User: The target is 50S ribosomal protein L7ae from Eubacteriales.

Target sequence: MLNKEKAASLLGLAMKAGQVVSGEFSAEKTIRSGKAHLVILSEDASENTRKKFTNMAVWYKVPVTEFLPKADLGRRIGKGERSVAAVTDKNLAEAIKKQLGIQTEA

Starting minibinder sequence: SSSSPSENETPEERRERRRKNRIMARITLQHAREQSREMVREFRRRYGGGASSAQRRRLVRFIRELVEDHREIARSALAD

A model of the two together, with the target as the first chain:
């Protein structure tokens, strides 16, 4: 519980630093261009969205995780509801992964 | 493949990168202060004067950990 709150706070930090893109179109473009270091899918993303971005992240070798309901994901980055976001700073992506217990590369 | 900051970097590009890293560190520490104030405000709203000593100690510990995590992030940004 508390680590999820720290991860959500770090997502807000990443947005303040200009290191978050959100929405399907922007996230897809960012993943394909090699600028994404972490893909976040909302916990209530549609099956189609989840499959699309999981497959895309795996193909482009970008870590992907499900985290926060749509409303909370959007709120943390100052937007309306969002099903997907991408973090574009490596250090901030690693900090978020650490809080969520996602294995980081050795 | 992603580009590395150290690959064929000019001195001018290095200075700009370091400037951006200092800005990142500043934003990171400011964020920690803002989040700490938000957490205290939310704690007061939720519990008012009725919080237990244990609840208060947990809040203090959480804020200390948050600040230290952000100091580490800021330190890493400055080392890049």
């Amino acid at each position: 519980m508390l680590n999820k709150e720290k991860a959500a706070s770090l997502l807000g930090l990443a947005m303040k630093a200009g290191q978050v893109v959100s929405g399907e179109f922007s996230a897809e473009k960012t993943i394909r261009s090699g600028k994404a270091h972490l893909v976040i899918l909302s916990e209530d993303a549609s099956e189609n969205t989840r499959k699309k971005f999981t497959n895309m992240a795996v193909w482009y070798k970008v870590p992907v995780t499900e985290f926060l309901p749509k409303a909370d994901l959007g709120r943390r980055i100052g937007k309306g509801e969002r099903s997907v976001a991408a973090v574009t700073d490596k250090n901030l992506a690693e900090a978020i992964k650490k809080q969520l217990g996602i294995q980081t590369e050795a | 493949s992603s580009s590395s900051p150290s690959e064929n970097e000019t001195p001018e590009e290095r200075r700009e990168r370091r400037r951006k890293n200092r800005i990142m560190a500043r934003i990171t520490l400011q964020h920690a202060r803002e989040q700490s104030r938000e957490m205290v405000r939310e704690f007061r709203r939720r519990y008012g004067g009725g919080a237990s000593s244990a609840q208060r100690r947990r809040l203090v510990r959480f804020i200390r950990e948050l600040v230290e995590d952000h100091r580490e992030i800021a330190r890493s940004a400055l080392a890049d």

All structures and binding effects here are computed predictions, not measurements.

Binder Thr28→Lys: keep or toss, binding-wise?

Advisor: Toss; predicted binding worsens sharply. Thr28, in the binder's first helix, rests against target Leu13, and the mutant has no reliable bound arrangement. A long, charged side chain probably fits poorly against this nonpolar spot. The starting design remains the template.

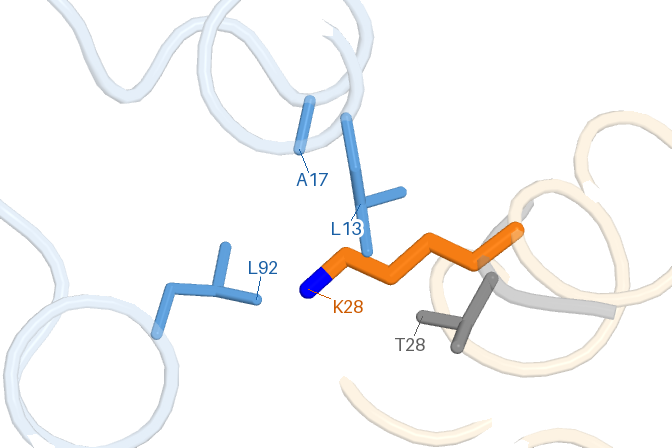
Thr28→Lys overlaid on the earlier pose, with the old side chain gray, the new one orange, and target Leu13, Ala17 and Leu92 blue. Here and below, any dashes link polar atoms that lie close in one sampled model; the text counts only contacts that most of the models share.

User: Classify the Ser76→Lys mutant as affinity-enhancing, affinity-reducing or neutral.

Advisor: Affinity-enhancing, by prediction. Serine and lysine at this second-helix position both only graze target Asn91, so the contacts don't explain the gain. Lys76 joins the template.

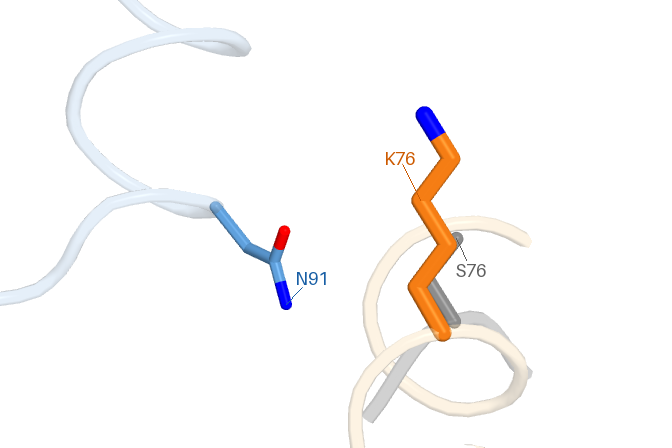
Ser76→Lys beside target Asn91.

User: What happens to affinity when His31→Gln is introduced?

Advisor: Predicted affinity falls steeply. His31, in the first helix, hydrogen-bonds to target Ser9, including its backbone, and to Lys16, while lying against Leu13. The mutant cannot be placed reliably. Glutamine can form hydrogen bonds, but probably cannot reproduce the ring's geometry.

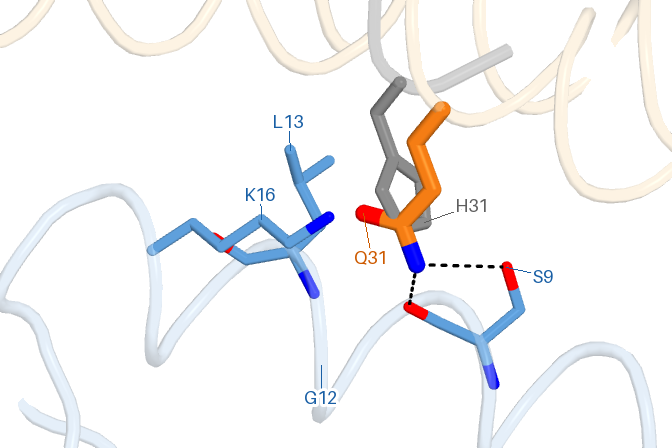
His31→Gln with target Ser9, Gly12, Leu13 and Lys16.

User: Is binding lost with His31→Asn?

Advisor: Yes, predicted binding declines greatly, and no convincing complex emerges. Asparagine is polar but may be too short to span target Ser9 and Lys16 while covering Leu13.

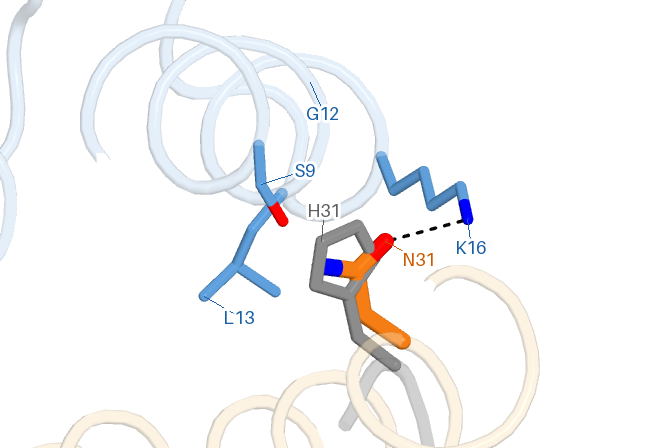
His31→Asn with target Ser9, Gly12, Leu13 and Lys16.

User: Phe62→Asp with Lys76→Ser: keep or toss?

Advisor: Toss; modelled binding is much worse. Phe62, in the second helix, lies against target Met1, Leu2 and Lys6, whereas aspartate only brushes Met1. Position 76 grazes target Asn91 either way. Losing the ring's packing and undoing the favorable Lys76 may both contribute.

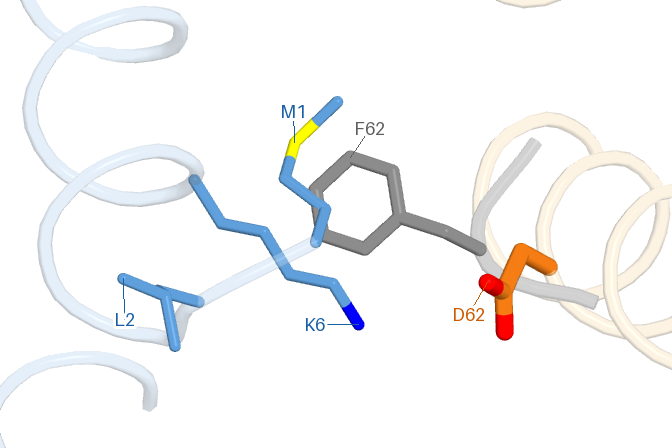
Phe62→Asp with target Met1, Leu2 and Lys6.

User: How would you classify Phe62→Glu alone?

Advisor: Strongly affinity-reducing in the prediction. Glutamate makes no lasting contact with the target, so the likely cost is the aromatic packing against its Met1, Leu2 and Lys6. The template is unchanged.

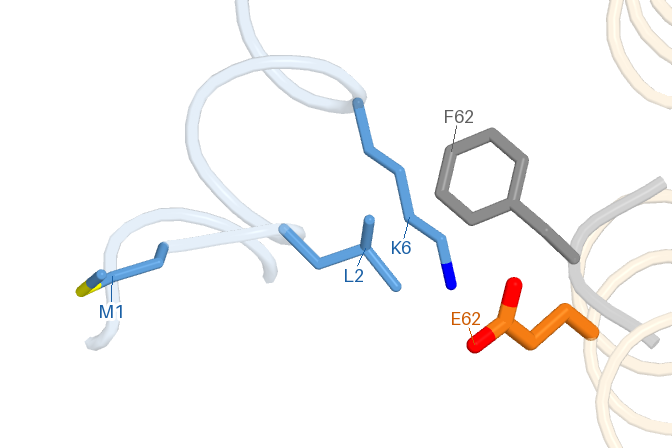
Phe62→Glu with target Met1, Leu2 and Lys6.

User: What happens to affinity with His31→Ser?

Advisor: Computed affinity drops sharply, leaving no dependable binding mode. Serine's small side chain presumably cannot replace both histidine's hydrogen bonds to target Ser9 and Lys16 and its contact with Leu13.

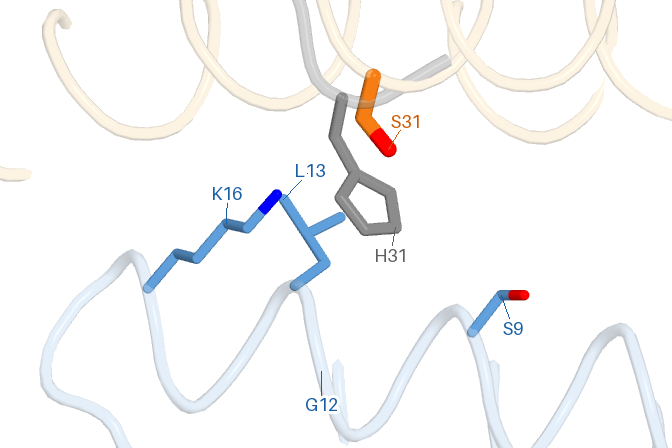
His31→Ser with target Ser9, Gly12, Leu13 and Lys16.

User: Is binding lost with Glu34→Gln?

Advisor: No, it's predicted to be roughly preserved. This first-helix residue trades a salt bridge with target Lys16 for a hydrogen bond, suggesting that a neutral polar partner suffices. The template retains Glu34.

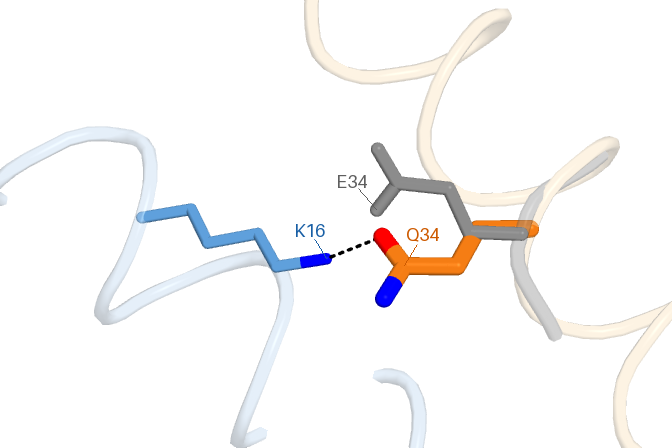
Glu34→Gln beside target Lys16.

User: Ile23→Arg with Phe62→Asp: keep or toss?

Advisor: Keep; predicted binding improves. In the first helix, Ile23 has no persistent target contact, while arginine lightly touches target Lys16 and Ala17. Binder Ile27 also gains packing against that lysine. Asp62 gives up the ring's contacts with target Met1, Leu2 and Lys6.

The first-helix changes may offset that loss, but Arg23 is not tested alone, so the credit is uncertain. Both mutations enter the template.

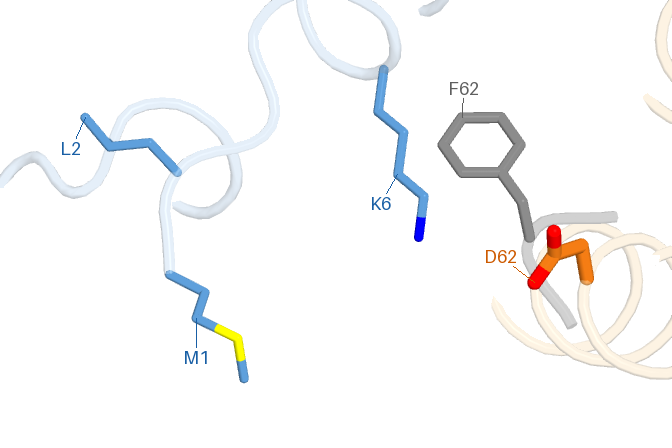
Phe62→Asp with target Met1, Leu2 and Lys6.

User: Classify the Thr28→Ile mutant.

Advisor: Strongly affinity-reducing, as modelled. Isoleucine still meets target Leu13, but binder Met24 loses contact with target Leu92. Together with the lysine result, this suggests there is little room for anything larger than threonine.

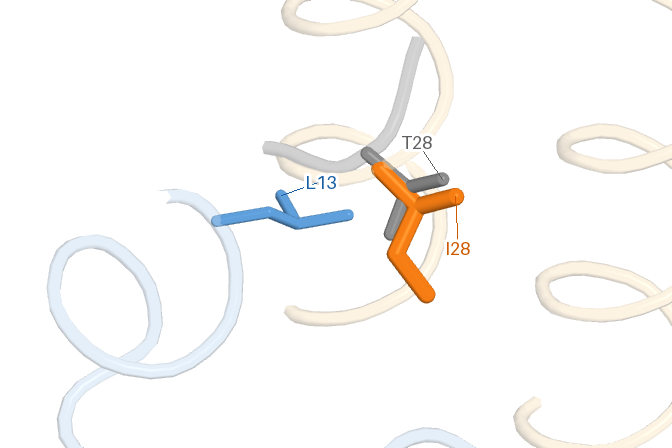
Thr28→Ile beside target Leu13.

User: What happens to affinity with Ile73→Val?

Advisor: Predicted affinity falls a long way. Ile73, in the second helix, sits against target Ala95, whereas valine only skims Ala95 and Leu92. Being one carbon smaller apparently leaves it short of a snug hydrophobic contact.

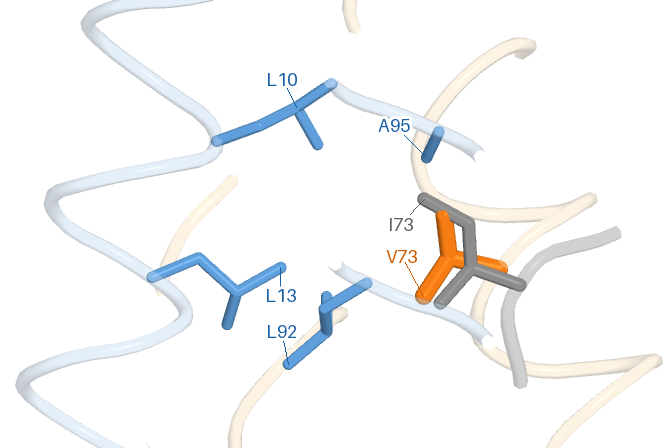
Ile73→Val with target Leu10, Leu13, Leu92 and Ala95.

User: Is binding lost with Gln35→Val?

Advisor: No, the prediction is a gain. This first-helix position exchanges a hydrogen bond to target Ser9 for packing against target Met1. A compact nonpolar contact may be worth more here than a hydrogen bond that competes with water. Val35 joins the template.

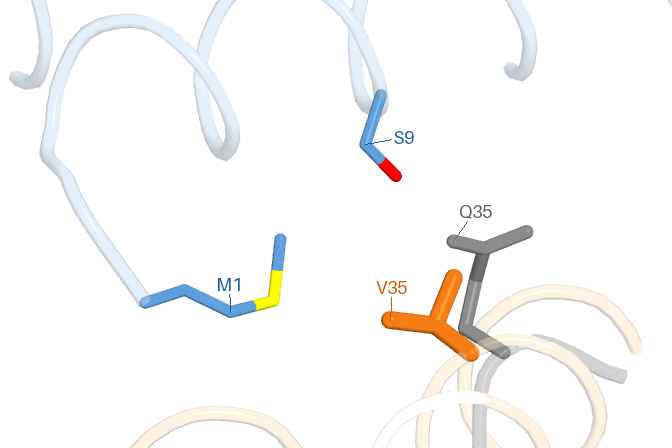
Gln35→Val with target Met1 and Ser9.

User: Thr28→Ile with Val35→Leu: keep or toss?

Advisor: Toss; computed binding worsens greatly. Ile28 stays against target Leu13, but Leu35 leaves target Met1 and merely grazes Ser9. Binder Met24 and Met39 also lose their respective contacts with target Leu92 and Met1. Ile28 is unfavorable alone, so this pair doesn't reveal leucine's share.

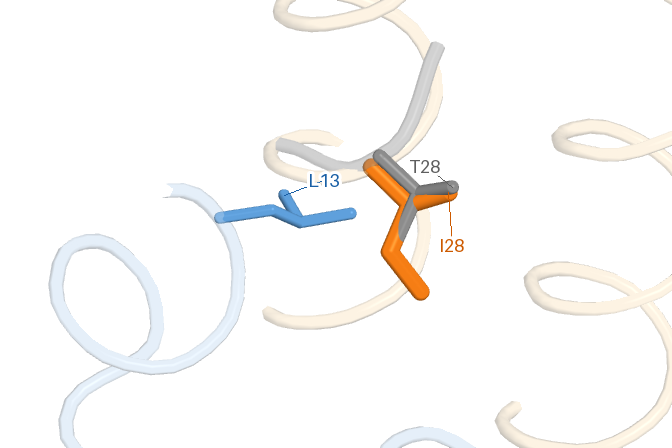
Thr28→Ile beside target Leu13.

User: Classify the His31→Tyr mutant.

Advisor: Predicted to be strongly affinity-reducing. Tyrosine keeps the hydrogen bond to the backbone of target Ser9 and presses against Ser9, Gly12 and Leu13. However, the other hydrogen bonds to Ser9 and Lys16 disappear, and binder Val35 loses target Met1. The larger ring seems unable to reproduce histidine's polar fit.

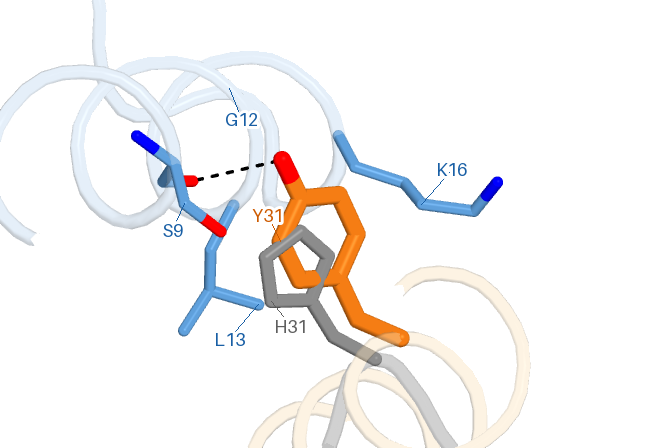
His31→Tyr with target Ser9, Gly12, Leu13 and Lys16.

User: What happens to affinity with Val35→Leu alone?

Advisor: Modelled affinity falls sharply. Leucine swaps valine's packing against target Met1 for a glancing touch on Ser9. Binder Met39 also loses target Met1, and binder Ile27 loses target Lys16, although binder Met24 gains target Asp89. The extra bulk may shift how the helix sits, and Val35 stays.

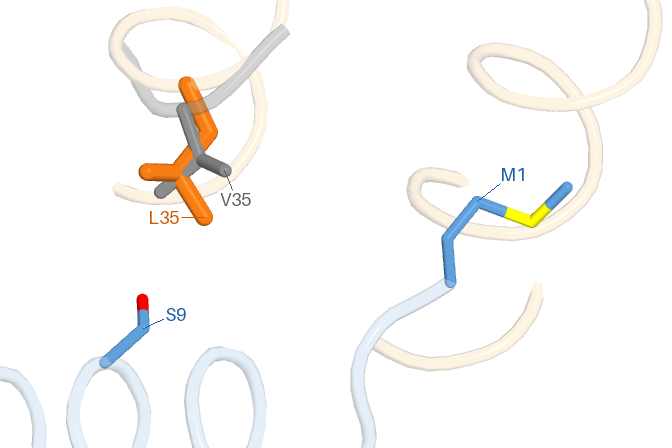
Val35→Leu with target Met1 and Ser9.

User: Is binding lost with Ala77→Glu plus Asp80→Asn?

Advisor: No, it's expected to stay about the same. Ala77 in the second helix and Asp80 in the binder's tail scarcely reach target Asn91. Both replacements hydrogen-bond to it, and Glu77 also lies against it. Binder Arg23 gains a hydrogen bond to the backbone of target Ala17, and binder His31 adds packing with target Lys16.

However, Glu77 approaches the like-charged target Asp89, and binder Met24 trades target Leu92 for Asp89. These effects may cancel, and neither mutation is carried forward.

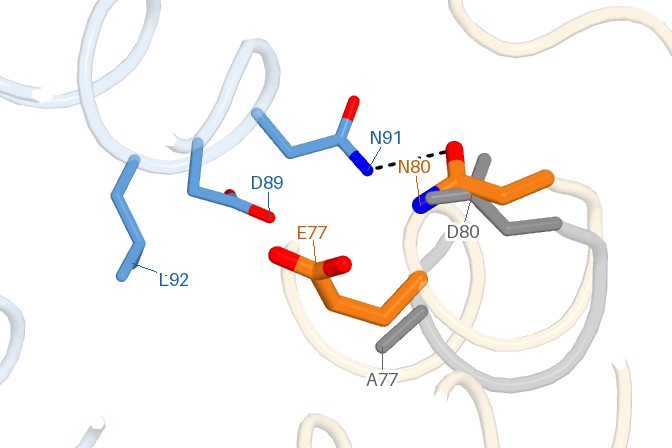
Ala77→Glu and Asp80→Asn with target Asp89, Asn91 and Leu92.

User: Glu65→Gln: keep or toss?

Advisor: Either; predicted binding is essentially unaffected. Glu65, in the second helix, forms a salt bridge with target Lys6, while glutamine has no stable target partner. The bridge apparently adds little, perhaps because water solvates both charges well. The template keeps Glu65.

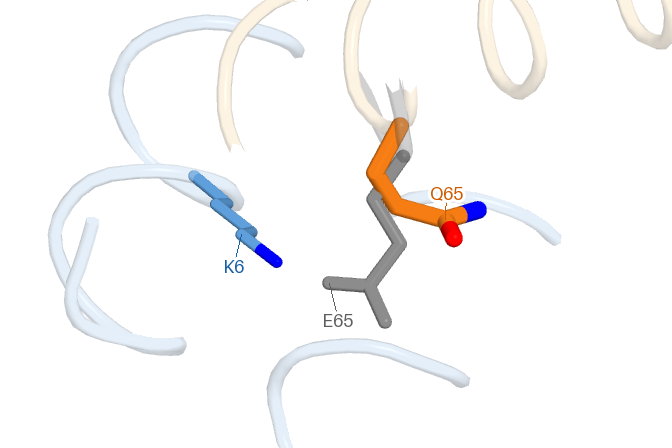
Glu65→Gln beside target Lys6.

User: Which design comes out best overall?

Advisor: The template carrying Ile23→Arg, Gln35→Val, Phe62→Asp and Ser76→Lys. Its predicted binding is far better than the starting design's, and its interface is modelled with confidence.

Final sequence: SSSSPSENETPEERRERRRKNRRMARITLQHAREVSREMVREFRRRYGGGASSAQRRRLVRDIRELVEDHREIARKALAD

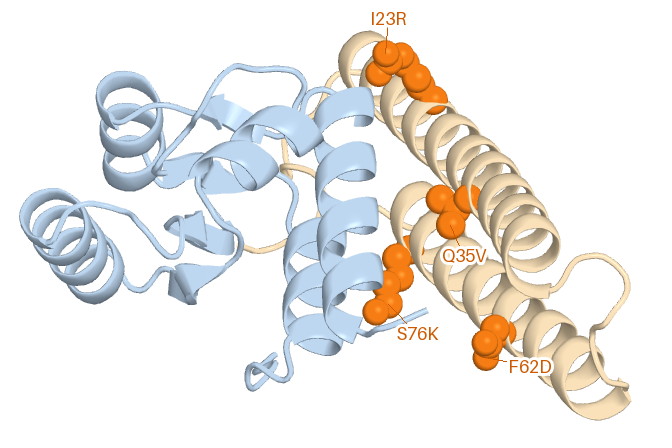
The whole final complex, with the target pale blue, the binder pale orange and side chains that differ from the start as orange spheres.

User: What does this target want from a binder?

Advisor: The predictions favor a closely fitted first helix. Binder His31 supplies hydrogen bonds to target Ser9 and Lys16 while covering Leu13, and glutamine, asparagine, serine and tyrosine all fall far short. Compact Thr28 suits target Leu13, and small, nonpolar Val35 joins binder Met39 against target Met1. Binder Met24 covers target Ala17, Gln19 and Leu92, and binder Ile27 meets target Lys16, though neither position is varied.

On the second helix, they favor the full reach of Ile73 toward target Ala95, and Lys76 near target Asn91. Binder Glu34 and Glu65 each tolerate glutamine, so their salt bridges appear individually dispensable.

The predictions argue against larger side chains at binder position 28, leucine at 35 and a shorter residue at 73. An acidic residue at 62 also calls for caution, since it appears in an improved design only alongside Arg23.